Mutations in a minibinder against nucleoid-associated protein PITCH_A810009

The target is nucleoid-associated protein PITCH_A810009, from Thermodesulfobacteriota.

Target sequence: MKGIPNMGNIMKQAQQLQARMAKVQEELSEKTVEATAGGGMVAVVANGRQEIISIRIEKEVIDPDDPEMLQDLVLAAVNDALTRAKDMMNQEMGKLTKGMNIPGLSGLF

Starting binder, the first reference: STPEEQAIRAQLLKNRREMQAFIRKLKRGAAQAARETKQARADGDVHLAFKTFPGAIFNQIMVIIYKNYLAEVEAMLAQ

Structure prediction before any mutation:
């Protein structure tokens, strides 16, 4: 029927965005962030899936007579690493949806 | 108006009706997918939230695509 709007360009844009989203999610699983506490005495690495990959603790903060200091530093570094991992995911996905008004997007992160 | 113009308009009206109905269905599905991801996050299940997140976004994109098509149909009808 003549005069019917063509969906081809719109569908192509959606398919391209879907492919880019799949690629970014795959890359996020491999990307990492690092957070530290105590001036670098504790270092924690997390990936874009918000999994903790490694924890490094300098011997100088391992004191059997003061376990609370180590616990506080580890807690701080882990929480910071997880926050950075979440921010990395939001930033990467935000690049893909920039300029789109997607209802409820903010609640998905 | 000519018989040809009447036939084009009738098809546009049918397409608008069908698109409106389909968009309502898409919106319900998109809302459900979004709720699943949000519930996973609220439960602290960050792995499930990560797994379900792309599908929730795709459903929202489908709503946008079909709303854009509907807007074009409505513009043609306003002429």
């Amino acid at each position: 029927m003549k005069g019917i709007p063509n969906m081809g360009n719109i569908m192509k844009q959606a398919q391209q965005l879907q492919a880019r989203m799949a690629k970014v999610q795959e890359e996020l699983s491999e990307k990492t962030v690092e957070a530290t506490a105590g001036g670098g005495m504790v270092a924690v690495v997390a990936n874009g899936r918000q999994e903790i990959i490694s924890i490094r603790i300098e011997k100088e903060v391992i004191d059997p007579d003061d376990p609370e200091m180590l616990q506080d530093l580890v807690l701080a570094a882990v929480n910071d690493a997880l926050t950075r991992a979440k921010d990395m995911m939001n930033q990467e996905m935000g690049k893909l949806t920039k300029g789109m008004n997607i209802p409820g997007l903010s609640g998905l992160f | 108006s000519t018989p040809e113009e009447q036939a084009i308009r009738a098809q546009l009206l049918k397409n608008r009706r069908e698109m409106q109905a389909f968009i309502r269905k898409l919106k319900r599905g998109a809302a459900q997918a979004a709720r699943e991801t949000k519930q996973a996050r609220a439960d602290g299940d960050v792995h499930l939230a990560f797994k379900t997140f792309p599908g929730a976004i795709f459903n929202q994109i489908m709503v946008i695509i079909y709303k854009n098509y509907l807007a074009e149909v409505e513009a043609m009808l306003a002429q």

Every structure and every effect on binding described here is computed rather than measured.

Problem: What happens when F53L and Q60R enter the binder's second helix?

Solution: Predicted affinity hardly changes, so the reference stays. Leucine keeps the phenylalanine's contacts with target M93, L108 and F109 and adds M89, suggesting that an aromatic ring is dispensable here. Position 60 trades contact with target I102 for a hydrogen bond to the P103 backbone.

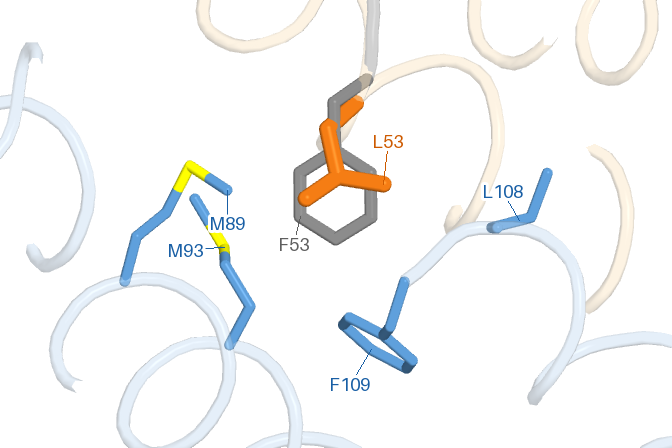
Binder F53L, with the old side chain gray, the new one orange, and target M89, M93, L108 and F109 blue. Throughout, dashed lines are the polar contacts of just the one model drawn; a bond that most other predictions lack is treated as absent in the text.

Problem: What about F53E together with its neighbour, P54M?

Solution: The modelled interface improves greatly, and this candidate becomes the reference. The pose shifts. Where proline met only target Q25, methionine also reaches M21 and M89, while E53 leaves the hydrophobic patch and just grazes target Q50 and M89. Replacing proline with a longer, helix-friendly residue plausibly helps, but neither mutation is tested alone.

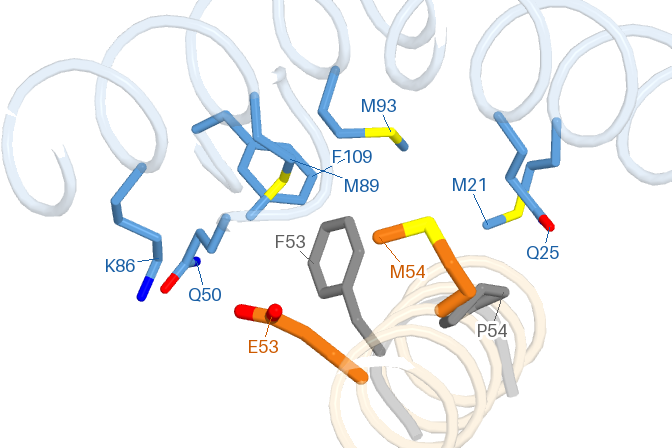
F53E and P54M with target M21, Q25, Q50, K86 and M89.

Problem: How does the second helix respond to E53D and I64W?

Solution: The pair is expected to reduce affinity sharply and is dropped. The shorter aspartate loses even the glutamate's faint contacts. Isoleucine 64 lay against target G104 and L105, whereas tryptophan meets only L105, perhaps because its bulky ring fits poorly beside the target loop.

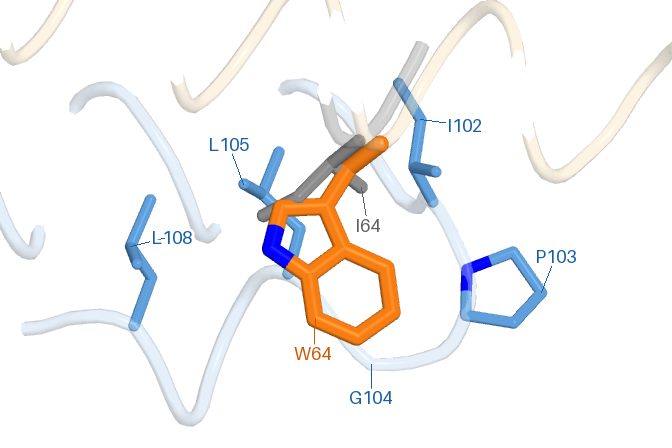
I64W beside target P103, G104, L105 and L108.

Problem: What follows from F50D and I65N, in the same helix?

Solution: They are predicted to destabilize the complex severely, and the reference stands. F50 had rested against target Q25, L28 and R49, and I65 against Q13 and I102. The candidate cannot be placed reliably on the target, so its contacts are unknown. Losing hydrophobic surface at two separate sites is a likely cause.

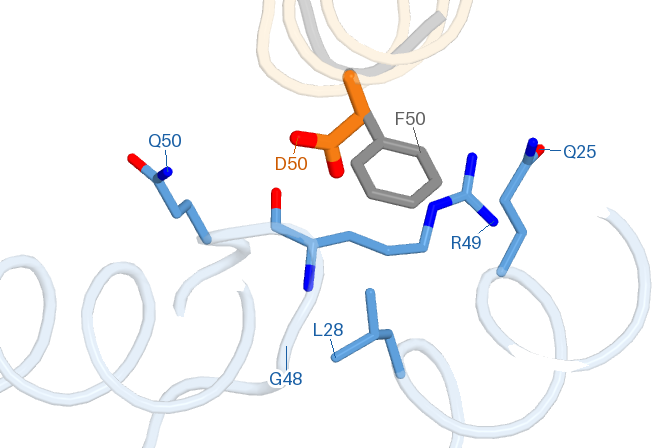
F50D laid onto the reference pose, near target Q25, L28 and R49.

Problem: What does I61L do alone, midway along the second helix?

Solution: It is expected to enhance affinity and is carried forward. Both isomers touch target L17 and L105, but leucine reaches T97 in place of L108 in this model. Nearby, binder I64 gains target L108 and binder I65 gains target L17. Branching farther from the backbone may let the side chain settle better into this largely hydrophobic surface.

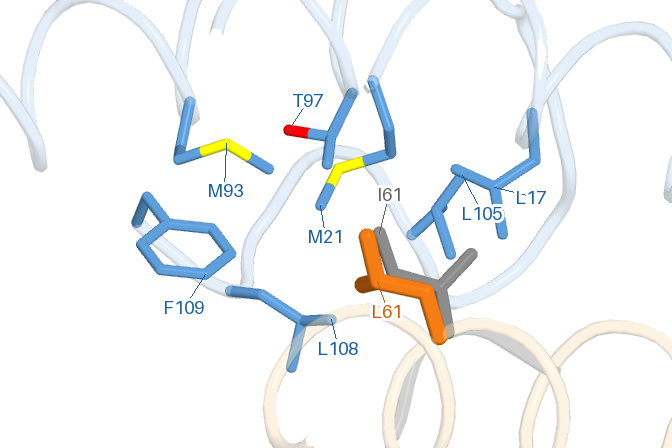
I61L among target L17, T97, L105 and L108.

Problem: Suppose F50Y is combined with L61I. How does the candidate fare?

Solution: The modelled interface deteriorates badly, and neither mutation is kept. Tyrosine holds target R49 but loses Q25 and L28, while isoleucine gives up T97 for L108. Undoing the favourable leucine probably explains part of the loss, and the added hydroxyl may contribute too.

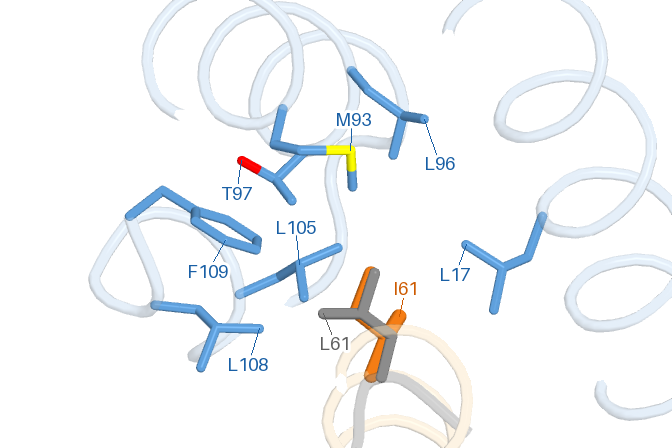
L61I among target L17, T97, L105 and L108.

Problem: What comes of H47K and Y66T, far apart on the second helix?

Solution: They are predicted to stabilize the complex, giving a new reference. Local contacts explain little: histidine skims target R49 and E51, lysine skims E51, and position 66 keeps target I10. The smaller threonine may let the first helix resettle, since binder N15 gains a hydrogen bond to the target's P5 backbone and binder E18 meets target M7, although other contacts disappear.

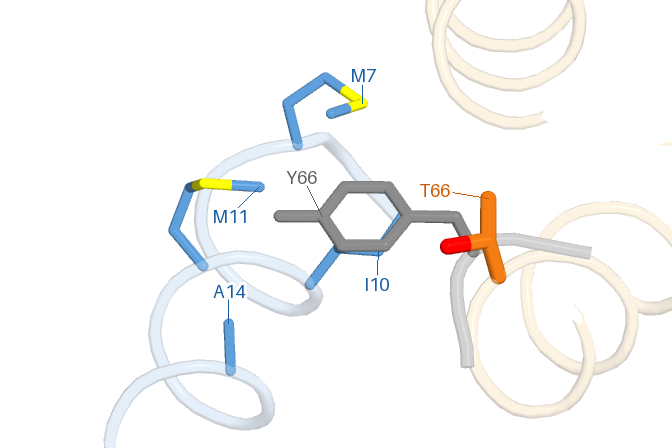
Y66T near target M7, I10, M11 and A14.

Problem: Turning to the first helix, what do L12I and N15S do?

Solution: Expected affinity stays about level, and the reference is retained. Isoleucine touches target I4 as leucine did. Serine loses target N6 but preserves the hydrogen bond to the P5 backbone, so either small polar residue seems adequate.

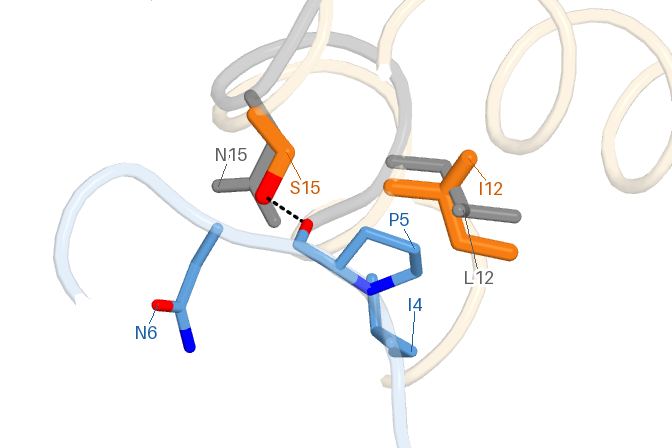
N15S and L12I with target I4, P5 and N6.

Problem: And two glutamates toward opposite ends of that helix, I8E and R41E?

Solution: The modelled interface is about as good as before, so the reference stays. Position 8 moves from target M1 to I4, and position 41 loses its hydrogen bond to target Q50 without finding another partner. That bond appears to matter little.

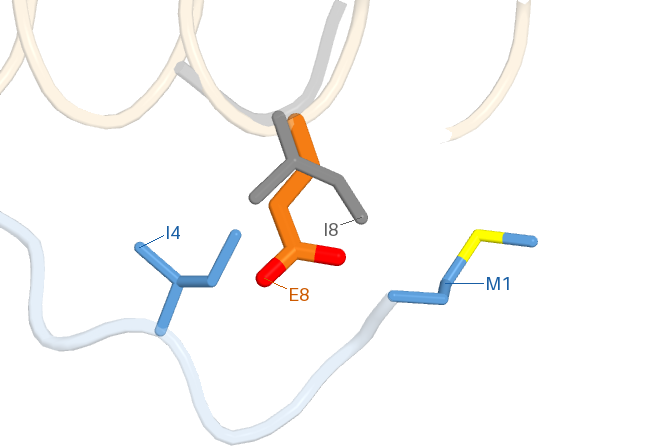
I8E beside target M1 and I4.

Problem: How does F50Y fare when its partner is L61F?

Solution: This pairing is expected to reduce affinity and is set aside. Tyrosine again loses target L28. Phenylalanine keeps target L17, T97, L105 and L108, all touched by leucine in the current reference, and adds M21 and F109, while binder M54 loses target M21. The ring may compete with that methionine, or the tyrosine may bear the cost. More contacts need not mean a better fit.

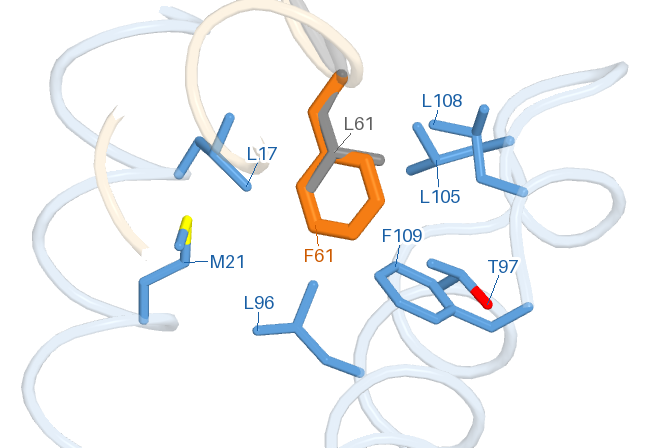
L61F among target L17, M21, T97, L105, L108 and F109.

Problem: What is the effect of E53L with E72D, both on the second helix?

Solution: The modelled interface deteriorates, and the reference holds. In that reference, E53 now forms a salt bridge with target K86, which leucine exchanges for hydrophobic contacts with M89, L108 and F109. The shorter D72 only brushes target P5, where glutamate sat closely. Either loss could be responsible.

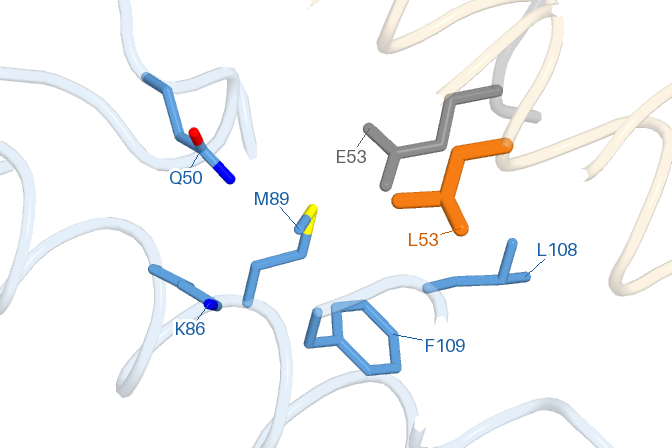
E53L with target K86, M89, L108 and F109.

Problem: What if N15D in the first helix accompanies L61Q in the second?

Solution: The mutations are predicted to destabilize the complex and are not kept. Aspartate still touches target N6, but its side chain lacks a donor and the hydrogen bond to the P5 backbone disappears. Glutamine retains only target L17 of leucine's partners, which suggests that a polar amide suits this site poorly.

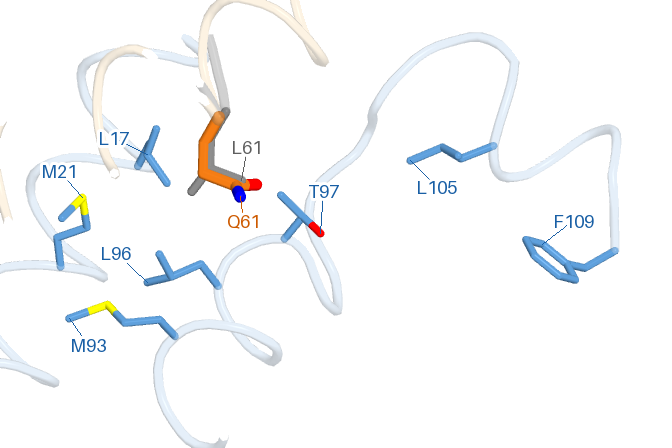
L61Q among target L17, M21, T97 and L105.

Problem: How do the adjacent mutations E53D and M54E behave?

Solution: They are expected to reduce affinity greatly, leaving the reference in place. Aspartate, apparently too short, loses the salt bridge to target K86. E54 keeps target M21 and Q25, even hydrogen bonding to the latter, but loses M89. The new bond may not repay the cost of placing a charge among methionines.

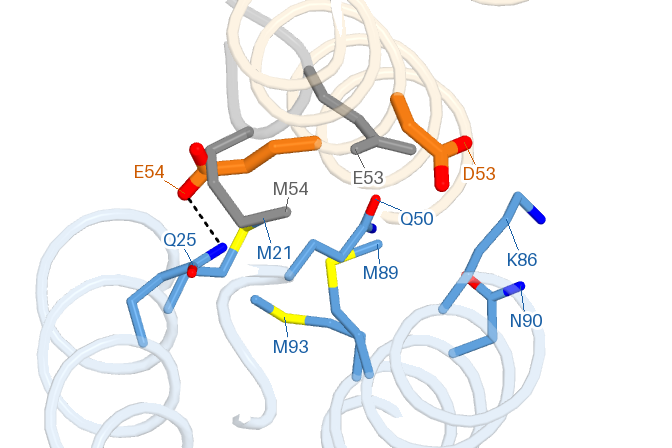
M54E and E53D with target M21, Q25, K86 and M89.

Problem: What does I64V, one carbon's difference on the second helix, do alone?

Solution: Predicted stability is essentially unchanged, as is the reference. Valine keeps target G104 and L105 and gives up L108, so that contact seems expendable at this position.

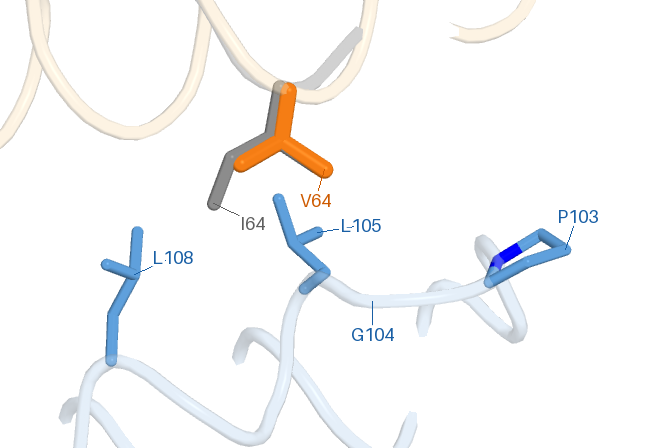
I64V beside target P103, G104, L105 and L108.

Problem: What about A42R and K47R, on either side of the turn between the helices?

Solution: The modelled interface neither improves nor deteriorates appreciably, and the reference remains. Position 42 has no lasting target contact with either side chain. Where lysine skimmed target E51, R47 forms a salt bridge, but it also approaches the positive target R49. Attraction and repulsion may cancel.

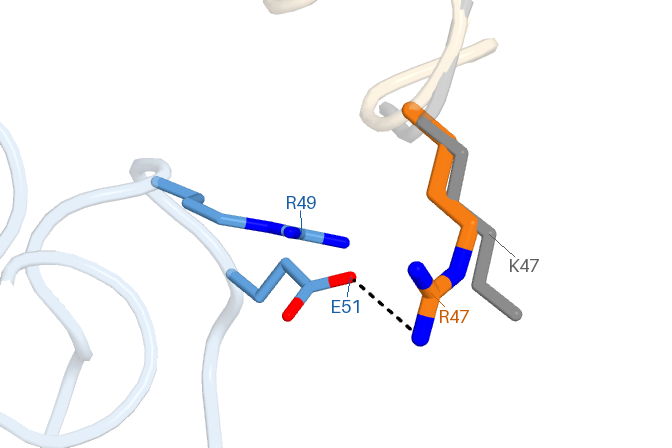
K47R near target R49 and E51.

Problem: What do A7W and E18I bring to the first helix?

Solution: Expected affinity is much the same, so neither is adopted. Alanine grazed target M1 and tryptophan grazes I4, while isoleucine meets target M7 just as glutamate did. Added hydrophobicity seems to buy little when contacts change so modestly.

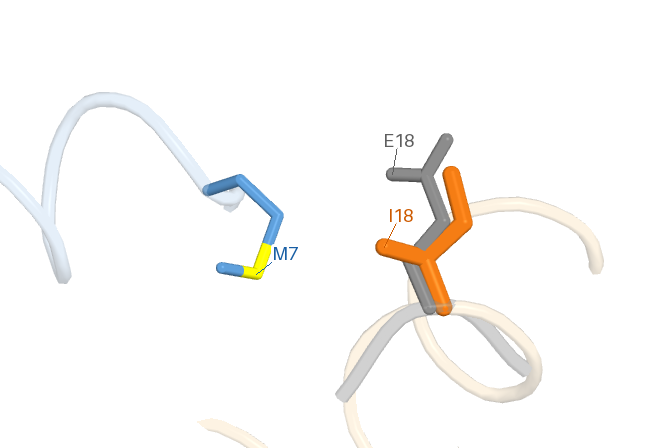
E18I beside target M7.

Problem: How does V46Y, at the start of the second helix, combine with E53L?

Solution: Together they are predicted to destabilize the complex, and the reference stands. Tyrosine loses valine's contact with target E51 and only skirts Q50 and L82. Leucine again swaps the bridge to target K86 for M89, L108 and F109. The repeated pattern supports a role for the salt bridge, though no candidate isolates it.

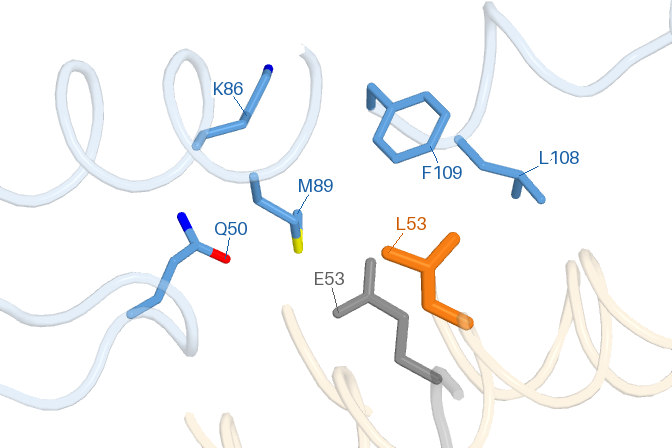
E53L with target Q50, K86, M89, L108 and F109.

The best design in the series carries H47K, F53E, P54M, I61L and Y66T. Its interface is predicted with confidence and ranks far above that of the start.

Final binder: STPEEQAIRAQLLKNRREMQAFIRKLKRGAAQAARETKQARADGDVKLAFKTEMGAIFNQLMVIITKNYLAEVEAMLAQ

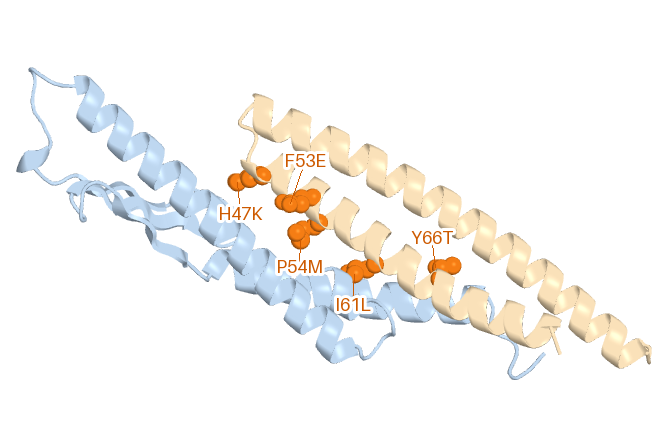
The final complex, with the target pale blue, the binder pale orange and side chains that differ from the start as orange spheres.

What, then, does this target want? The predictions favour a hydrophobic face along the binder's second helix: phenylalanine at 50 against target Q25, L28 and R49, methionine at 54 against M21 and M89, and leucine at 61 among L17, T97, L105 and L108. Only the leucine's benefit is shown in isolation. Binder I57, F58, M62 and I65 extend that face, and either isoleucine or valine serves at 64.

Among polar residues, they favour glutamate at 53, long enough to reach target K86, and a hydrogen-bond donor at 15 for the target's P5 backbone. Binder positions 7, 8, 12, 18, 41, 42 and 47 tolerate the changes tried. Judging from paired mutations, the predictions argue against charged or strongly polar residues at 50, 54, 61 and 65, tyrosine at 50, large rings at 46, 61 and 64, and shortening or removing the acid at 53.